The target was the YHS domain protein from Alphaproteobacteria.

Target sequence: MTKKLLAAMAFAATTLALPASAADTLGIAFAGYDPVTYSQGAPAQGKAKHYHLWNGTLWYFSSEENRDTFVADPAAYAPQFDAYCAWAASQGYKRPGDPNVTQIVDGKLYTFVHEGARKKWQENIEKHITDGEANWELIEPF

Starting nanobody, numbered sequentially along the chain: DVQLVESGGGLVQPGGSLRLSCAASESISGTQAMAWYRQGPGEQRELVAVIISGQPPKYADSVKGRFTISRDNAKNMVYLLMSNLRPEDTAVYYCNRGRKSPWGQGTQVTVSS

The predicted pose of the binder on its target:
Amino acid sequence: MTKKLLAAMAFAATTLALPASAADTLGIAFAGYDPVTYSQGAPAQGKAKHYHLWNGTLWYFSSEENRDTFVADPAAYAPQFDAYCAWAASQGYKRPGDPNVTQIVDGKLYTFVHEGARKKWQENIEKHITDGEANWELIEPF
Amino acid sequence: DVQLVESGGGLVQPGGSLRLSCAASESISGTQAMAWYRQGPGEQRELVAVIISGQPPKYADSVKGRFTISRDNAKNMVYLLMSNLRPEDTAVYYCNRGRKSPWGQGTQVTVSS
Repeated sequence: MTKKLLAAMAFAATTLALPASAADTLGIAFAGYDPVTYSQGAPAQGKAKHYHLWNGTLWYFSSEENRDTFVADPAAYAPQFDAYCAWAASQGYKRPGDPNVTQIVDGKLYTFVHEGARKKWQENIEKHITDGEANWELIEPF
Repeated sequence: DVQLVESGGGLVQPGGSLRLSCAASESISGTQAMAWYRQGPGEQRELVAVIISGQPPKYADSVKGRFTISRDNAKNMVYLLMSNLRPEDTAVYYCNRGRKSPWGQGTQVTVSS
């Protein structure tokens, strides 16, 4: 057993238990909504005491159970397009989505700037997902 | 699948210019982003420029002010006008919609005195 490796792993875990100002530095993903609650049919705000750092931002959860569910497979629950509007992505634009205007397709969470965008997207869901994914790779870095 | 064929590469001296062309096998909607990438010797492929109709083009910092991306949707063409070329611009240049789309063979640009 290497004490240095164990100490480094313990120290890294300890440093991830950050002070209260971490939210101001890292930002809060998905406007603080718990992404797991969307697959449960009851979208809800998360709580700061139930958090996880993932993909460079803080994610809040309404329960420890939901946080643990997310941690096991974050990509399964995180909104597509970094919570940007899926219709806008299909059209080559980056527009922040509204956590109250969403749709789940094949277990994936999509958000939209407003109801009108969601309705346009629904006119051809498979095409707009495909176009949005191709566009997102090119526009996301900018 | 849309097939993309790059052309217009060649050998140029530092400070020179080239225009690269990208021919698409089928119509490209204006809402579809198009990009140029490049890959230098022993390097990872990197994004150089992106164009979406109705929006200002976007450029990597290393080429900003020297390269101009454009598109002609009626001809299914995307272009990269490269000016004031430098040895570090030496690479194979690729046109693509994103890394999930098939890559073409690319076109070699070599900047050497």

All structures and binding effects here were predicted from computer models, not measured.

The first candidate carried G98S in the nanobody's CDR3 loop, and binding to the target was predicted to be impaired. The glycine had only grazed target residues E137 and L138. With serine, the nanobody could not be placed reliably on the target, so the cause was unclear. The starting design remained the parent sequence.

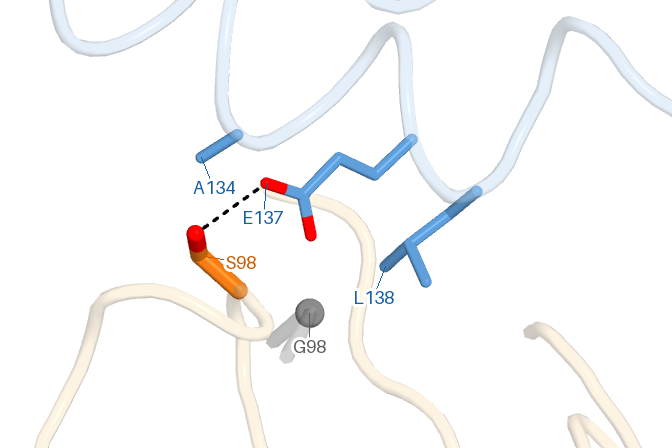
G98S near target A134, E137 and L138, with the old side chain in gray, the new one in orange and target residues in blue. These views use one predicted model apiece and draw its polar contacts as dashes; the text goes by what most predictions agree on, which may be fewer bonds.

For the R97N variant, also in CDR3, the predicted strength of binding shrank. The arginine had made only marginal contact with target A134 and L138, and the asparagine version had no dependable pose. Arginine's length or charge may have mattered more than those light contacts suggested.

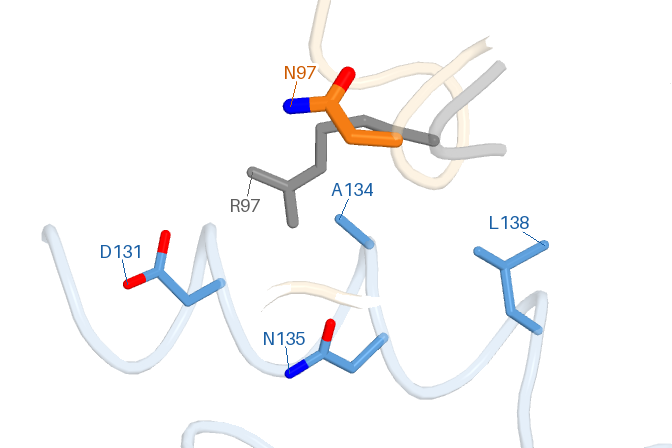
R97N with target D131, A134, N135 and L138.

The K100D candidate had lower predicted affinity than the parent sequence. This CDR3 lysine had formed a salt bridge with target E133. Aspartate would put a negative charge near that glutamate, a plausible source of repulsion, although the new complex was too uncertain to show it.

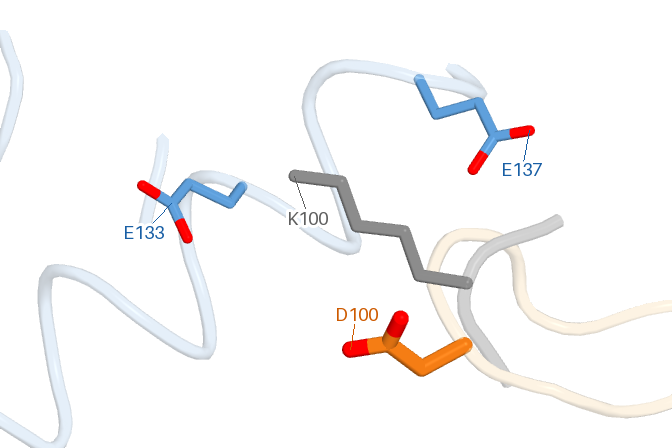
K100D with target E133 and E137.

With A35V in CDR1, computed binding went down. The alanine had rested against target L138, and the valine variant settled into no convincing arrangement. Both side chains are hydrophobic, so the trouble may have been a lack of room for valine's two extra carbons.

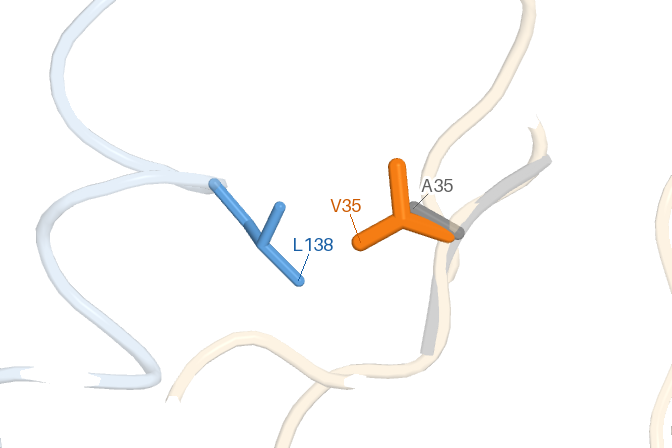
A35V laid onto the parent's pose, with target L138.

Back in CDR3, R97T was predicted to impair binding. Arginine's glancing contacts with target A134 and L138 again gave way to an unreliable model. Two short, neutral, polar replacements had now fared alike, which supported the idea that reach or positive charge was useful here.

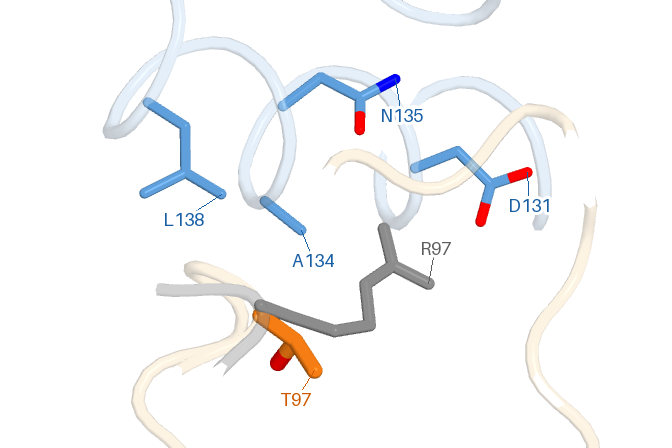
R97T with target D131, A134, N135 and L138.

For I52H in CDR2, the modelled strength of binding fell. Isoleucine had lain against G92 in a target loop, while histidine's contacts could not be established. Glycine leaves its backbone exposed, and a nonpolar side chain may have covered that surface better than a polar ring could.

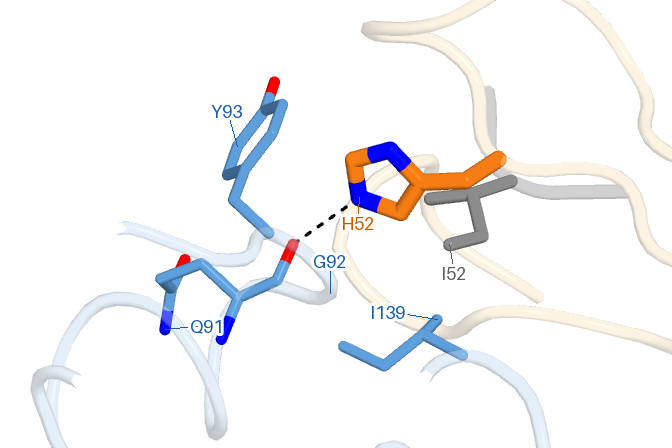
I52H with target Q91, G92, Y93 and I139.

A candidate combining Q55Y and K58Q in CDR2 with R97F in CDR3 had lower expected affinity than the parent sequence. In the parent, Q55 had hydrogen-bonded to the backbone of target G92 and leaned on Y93, K58 had packed against target F142, and R97 had brushed target A134 and L138. No trustworthy pose emerged, and the loss could not be assigned to any one mutation.

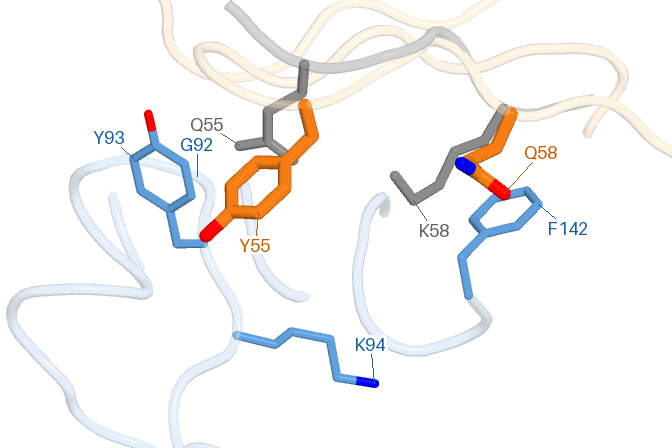
Q55Y and K58Q laid onto the parent's pose, with target G92, Y93, K94 and F142.

With Y59L in CDR2, predicted binding went up sharply. The local contacts did not explain it, since both tyrosine and leucine only skimmed target F142. Elsewhere, the nanobody's framework residue L47 gained packing against target L138 and P141. The mutation may have acted indirectly, letting the nanobody sit more snugly on this hydrophobic patch. This candidate became the parent sequence.

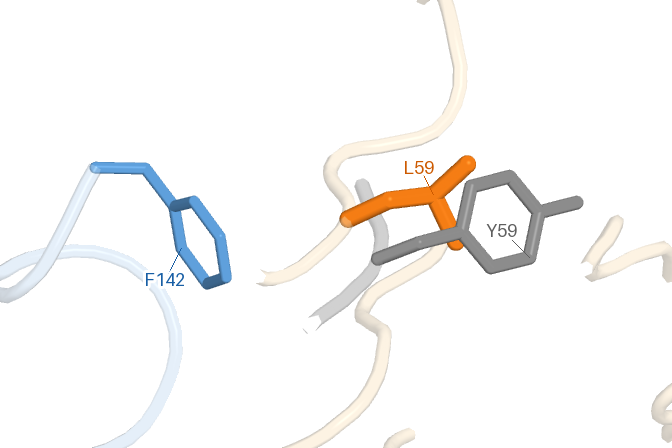
Y59L with target F142.

On that new parent, K58S was predicted to impair binding severely. Lysine had packed against target F142, and the serine variant could not be positioned with confidence. Lysine's long carbon chain can serve as a hydrophobic surface, and in this background the interface may have depended on it.

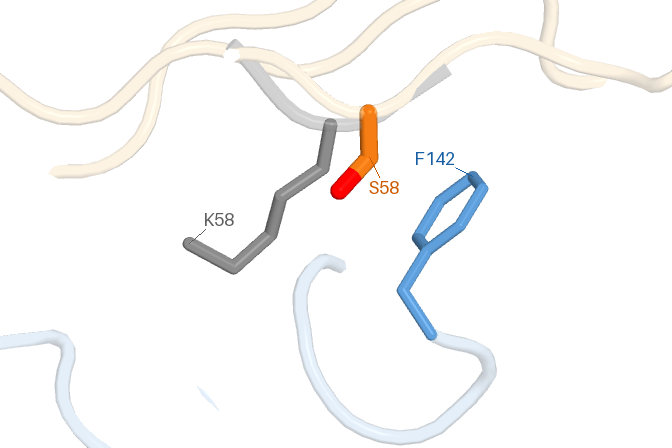
K58S with target F142.

For G98S, now made alongside L59, the computed strength of binding shrank. Glycine had lightly touched target A134, E137 and L138, whereas serine packed against A134 and hydrogen-bonded to E137. Nanobody A33 also gained packing with target N135, but L47 lost its contact with target P141. That loss may have outweighed the additions, a reminder that a new hydrogen bond need not improve a design. The mutation was set aside.

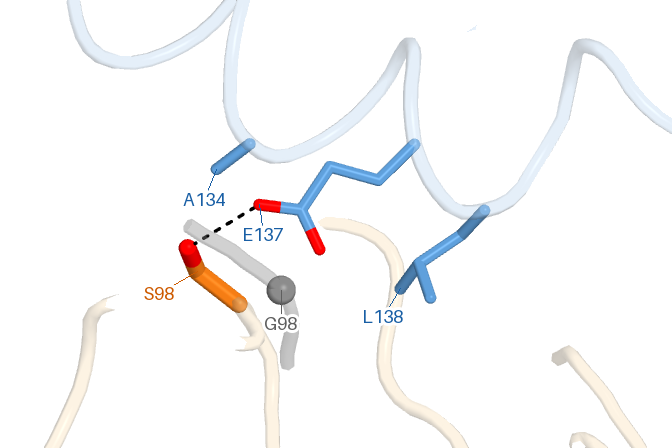
G98S with target A134, E137 and L138.

The Q55I candidate had far lower predicted affinity than the parent sequence. Glutamine had offered a hydrogen bond to the backbone of target G92 as well as packing against Y93. An isoleucine side chain cannot make that bond, though the model was too unsettled to reveal what it did instead.

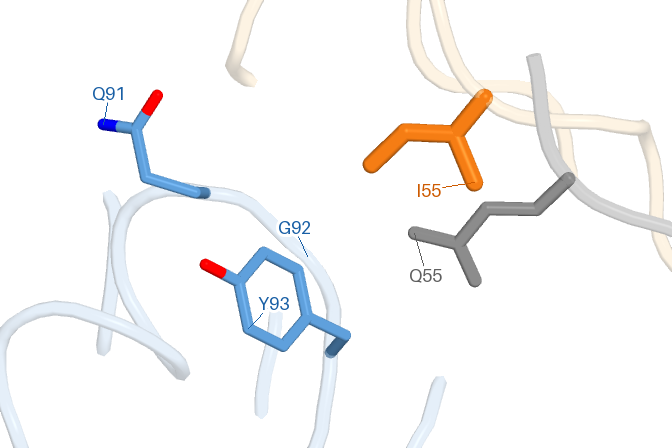
Q55I with target Q91, G92 and Y93.

With Q55V, modelled binding also went down steeply, and no credible pose showed what became of the contacts with target G92 and Y93. Valine and isoleucine are both nonpolar and branch close to the backbone. This target loop may have needed a longer, more flexible partner with a polar tip.

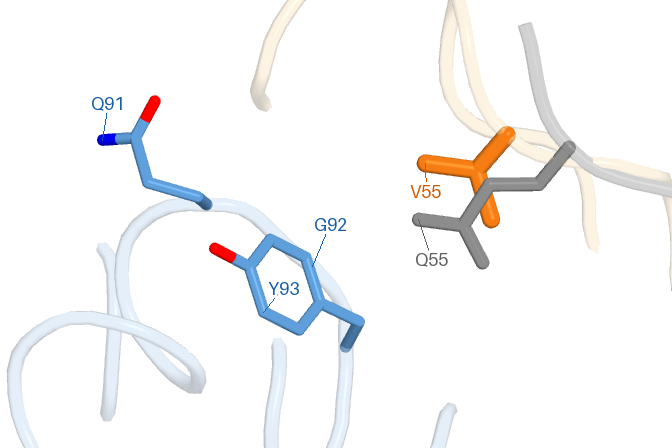
Q55V with target Q91, G92 and Y93.

Under the combination of Q55R, P57T and G98S, binding to the target was predicted to improve. R55 kept the packing against target Y93 but lacked the hydrogen bond to G92, so that bond was dispensable in this setting. Neither proline nor threonine at position 57 held a steady target contact, while S98 packed against target A134, which glycine had only grazed.

The surrounding contacts shifted too. Nanobody V50 and K58 gained packing with target P141, and A33 with target N135, while nanobody Y37 and V50 lost their packing with target L138 and F142, respectively. G98S alone had been unfavorable, but the other two mutations were never tested singly, so credit belonged to the set. All three entered the parent sequence.

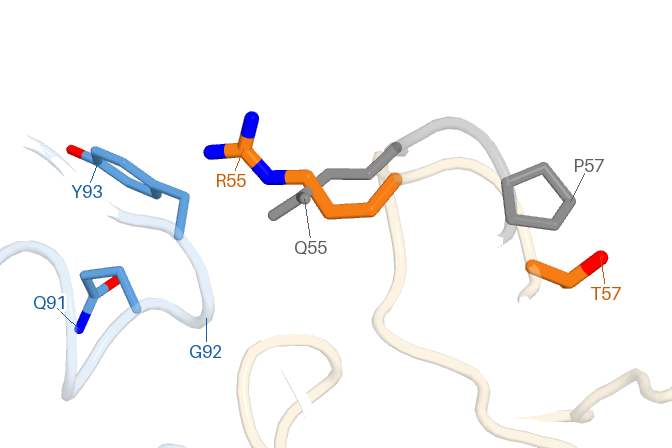
Q55R and P57T with target Q91, G92 and Y93.

For the L59F variant, the predicted strength of binding held about steady. Phenylalanine, like leucine, made only faint contact with target F142. The position apparently accepted either an aliphatic or an aromatic hydrophobic side chain, and the parent sequence kept its leucine.

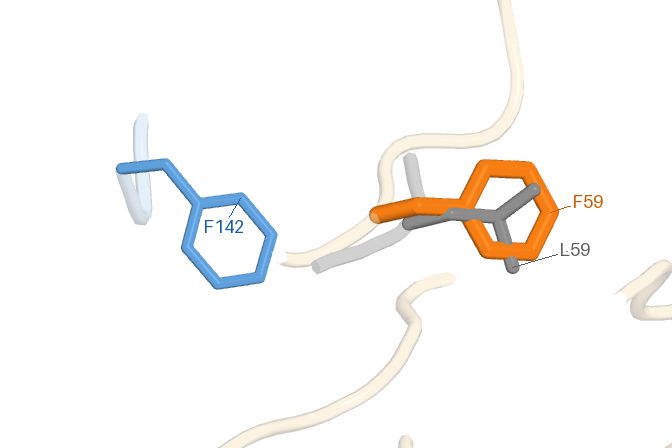
L59F with target F142.

The T31Y candidate, altered in CDR1, had lower computed affinity than the parent sequence. Threonine had packed against target Q91 and used its backbone to hydrogen-bond to target N135, but tyrosine made no lasting contact. Nanobody A33 also lost its backbone hydrogen bond and packing with N135. New contacts appeared, from nanobody Q32 to target Q91 and G92 and from K58 to the backbone of target I139, but evidently did not compensate. The bulky ring probably shifted CDR1 away from N135, and threonine was retained.

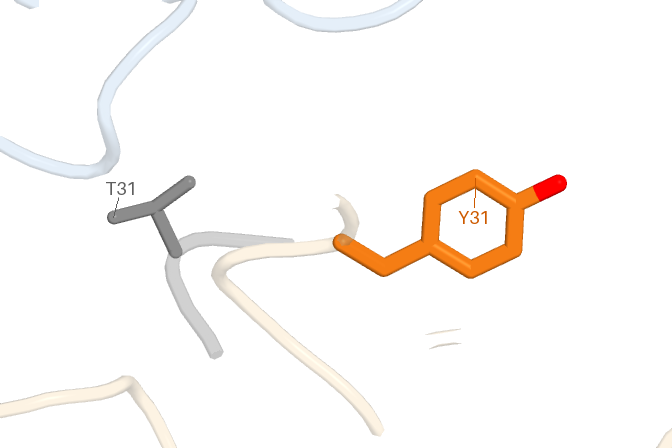
T31Y, with the parent nanobody laid onto the new pose and no target residue close enough to draw.

With K58S, this time in a parent carrying R55, T57 and S98, predicted binding went up. Serine packed against target P141 and F142 just as lysine had, and nanobody V50 lost its contact with P141, so the contacts offered no clear reason for the gain. The same mutation had been strongly unfavorable earlier. Perhaps the three intervening changes had repositioned CDR2 so that a short side chain could reach the target. K58S joined the parent sequence.

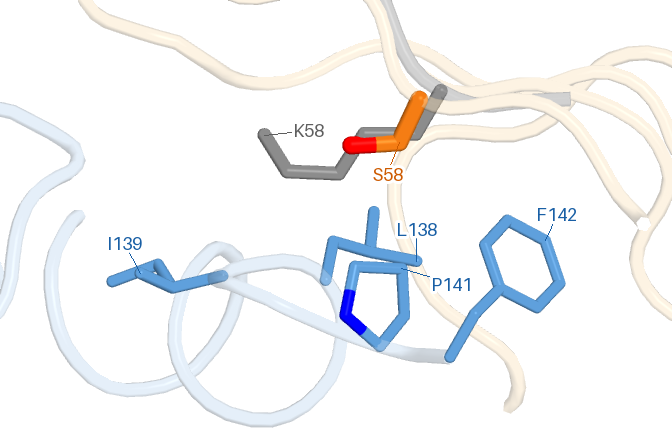
K58S with target L138, I139, P141 and F142.

Under L59Y, which restored the original residue, modelled binding was severely impaired. Leucine had just brushed target F142, and the tyrosine version yielded no reliable pose. Because phenylalanine had been tolerated, albeit before K58S, tyrosine's hydroxyl group was a likelier culprit than its ring. Leucine stayed.

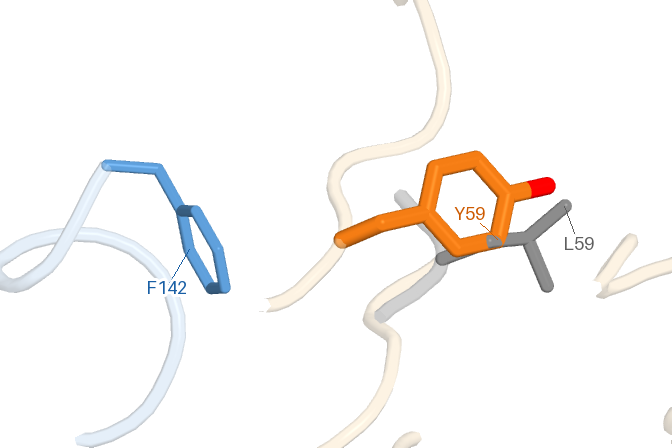
L59Y with target F142.

The best design overall therefore carried Q55R, P57T, K58S, Y59L and G98S. It was predicted to bind far better than the starting nanobody, with moderate confidence in the modelled interface.

Final sequence: DVQLVESGGGLVQPGGSLRLSCAASESISGTQAMAWYRQGPGEQRELVAVIISGRPTSLADSVKGRFTISRDNAKNMVYLLMSNLRPEDTAVYYCNRSRKSPWGQGTQVTVSS

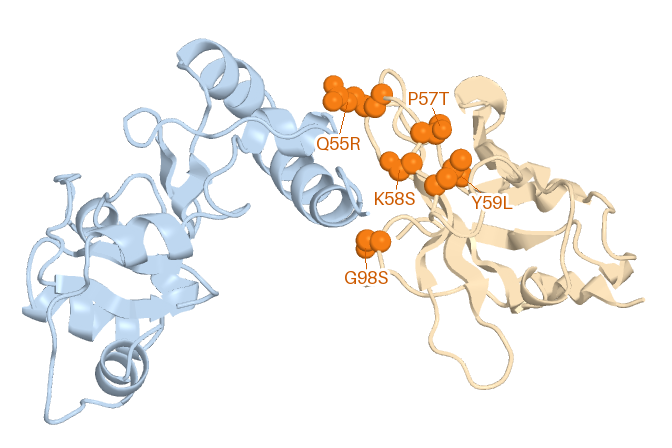
The whole final complex, with the target in pale blue, the nanobody in pale orange and the side chains that differ from the start as orange spheres.

Taken together, the predictions favored a binder that covered the target's hydrophobic L138, P141 and F142. In the final nanobody, L47 touched all three, A33, A35 and V50 met L138, S58 met P141 and F142, and A60 met F142. Position 35 did better with alanine than with the larger valine. Position 59 mattered greatly despite its slight contact, favoring leucine or phenylalanine over tyrosine. Serine at 58 helped only once R55, T57 and S98 were present, and S98 itself was favored only as part of that group.

Along the target's helix, the models favored a compact T31 and backbone hydrogen bonds from nanobody T31 and A33 to target N135. They also favored keeping CDR3's positive residues. R97 ended up forming a salt bridge with target D131, packing against A134 and hydrogen-bonding to N135, and lysine at nanobody position 100 fared better than aspartate. At the target's G92 and Y93 loop, the preferred partners were isoleucine at 52 and a long, polar-tipped glutamine or arginine at 55. The predictions argued against tyrosine at 31 or 59, histidine at 52, isoleucine or valine at 55, short polar residues at 97 and a negative charge at 100.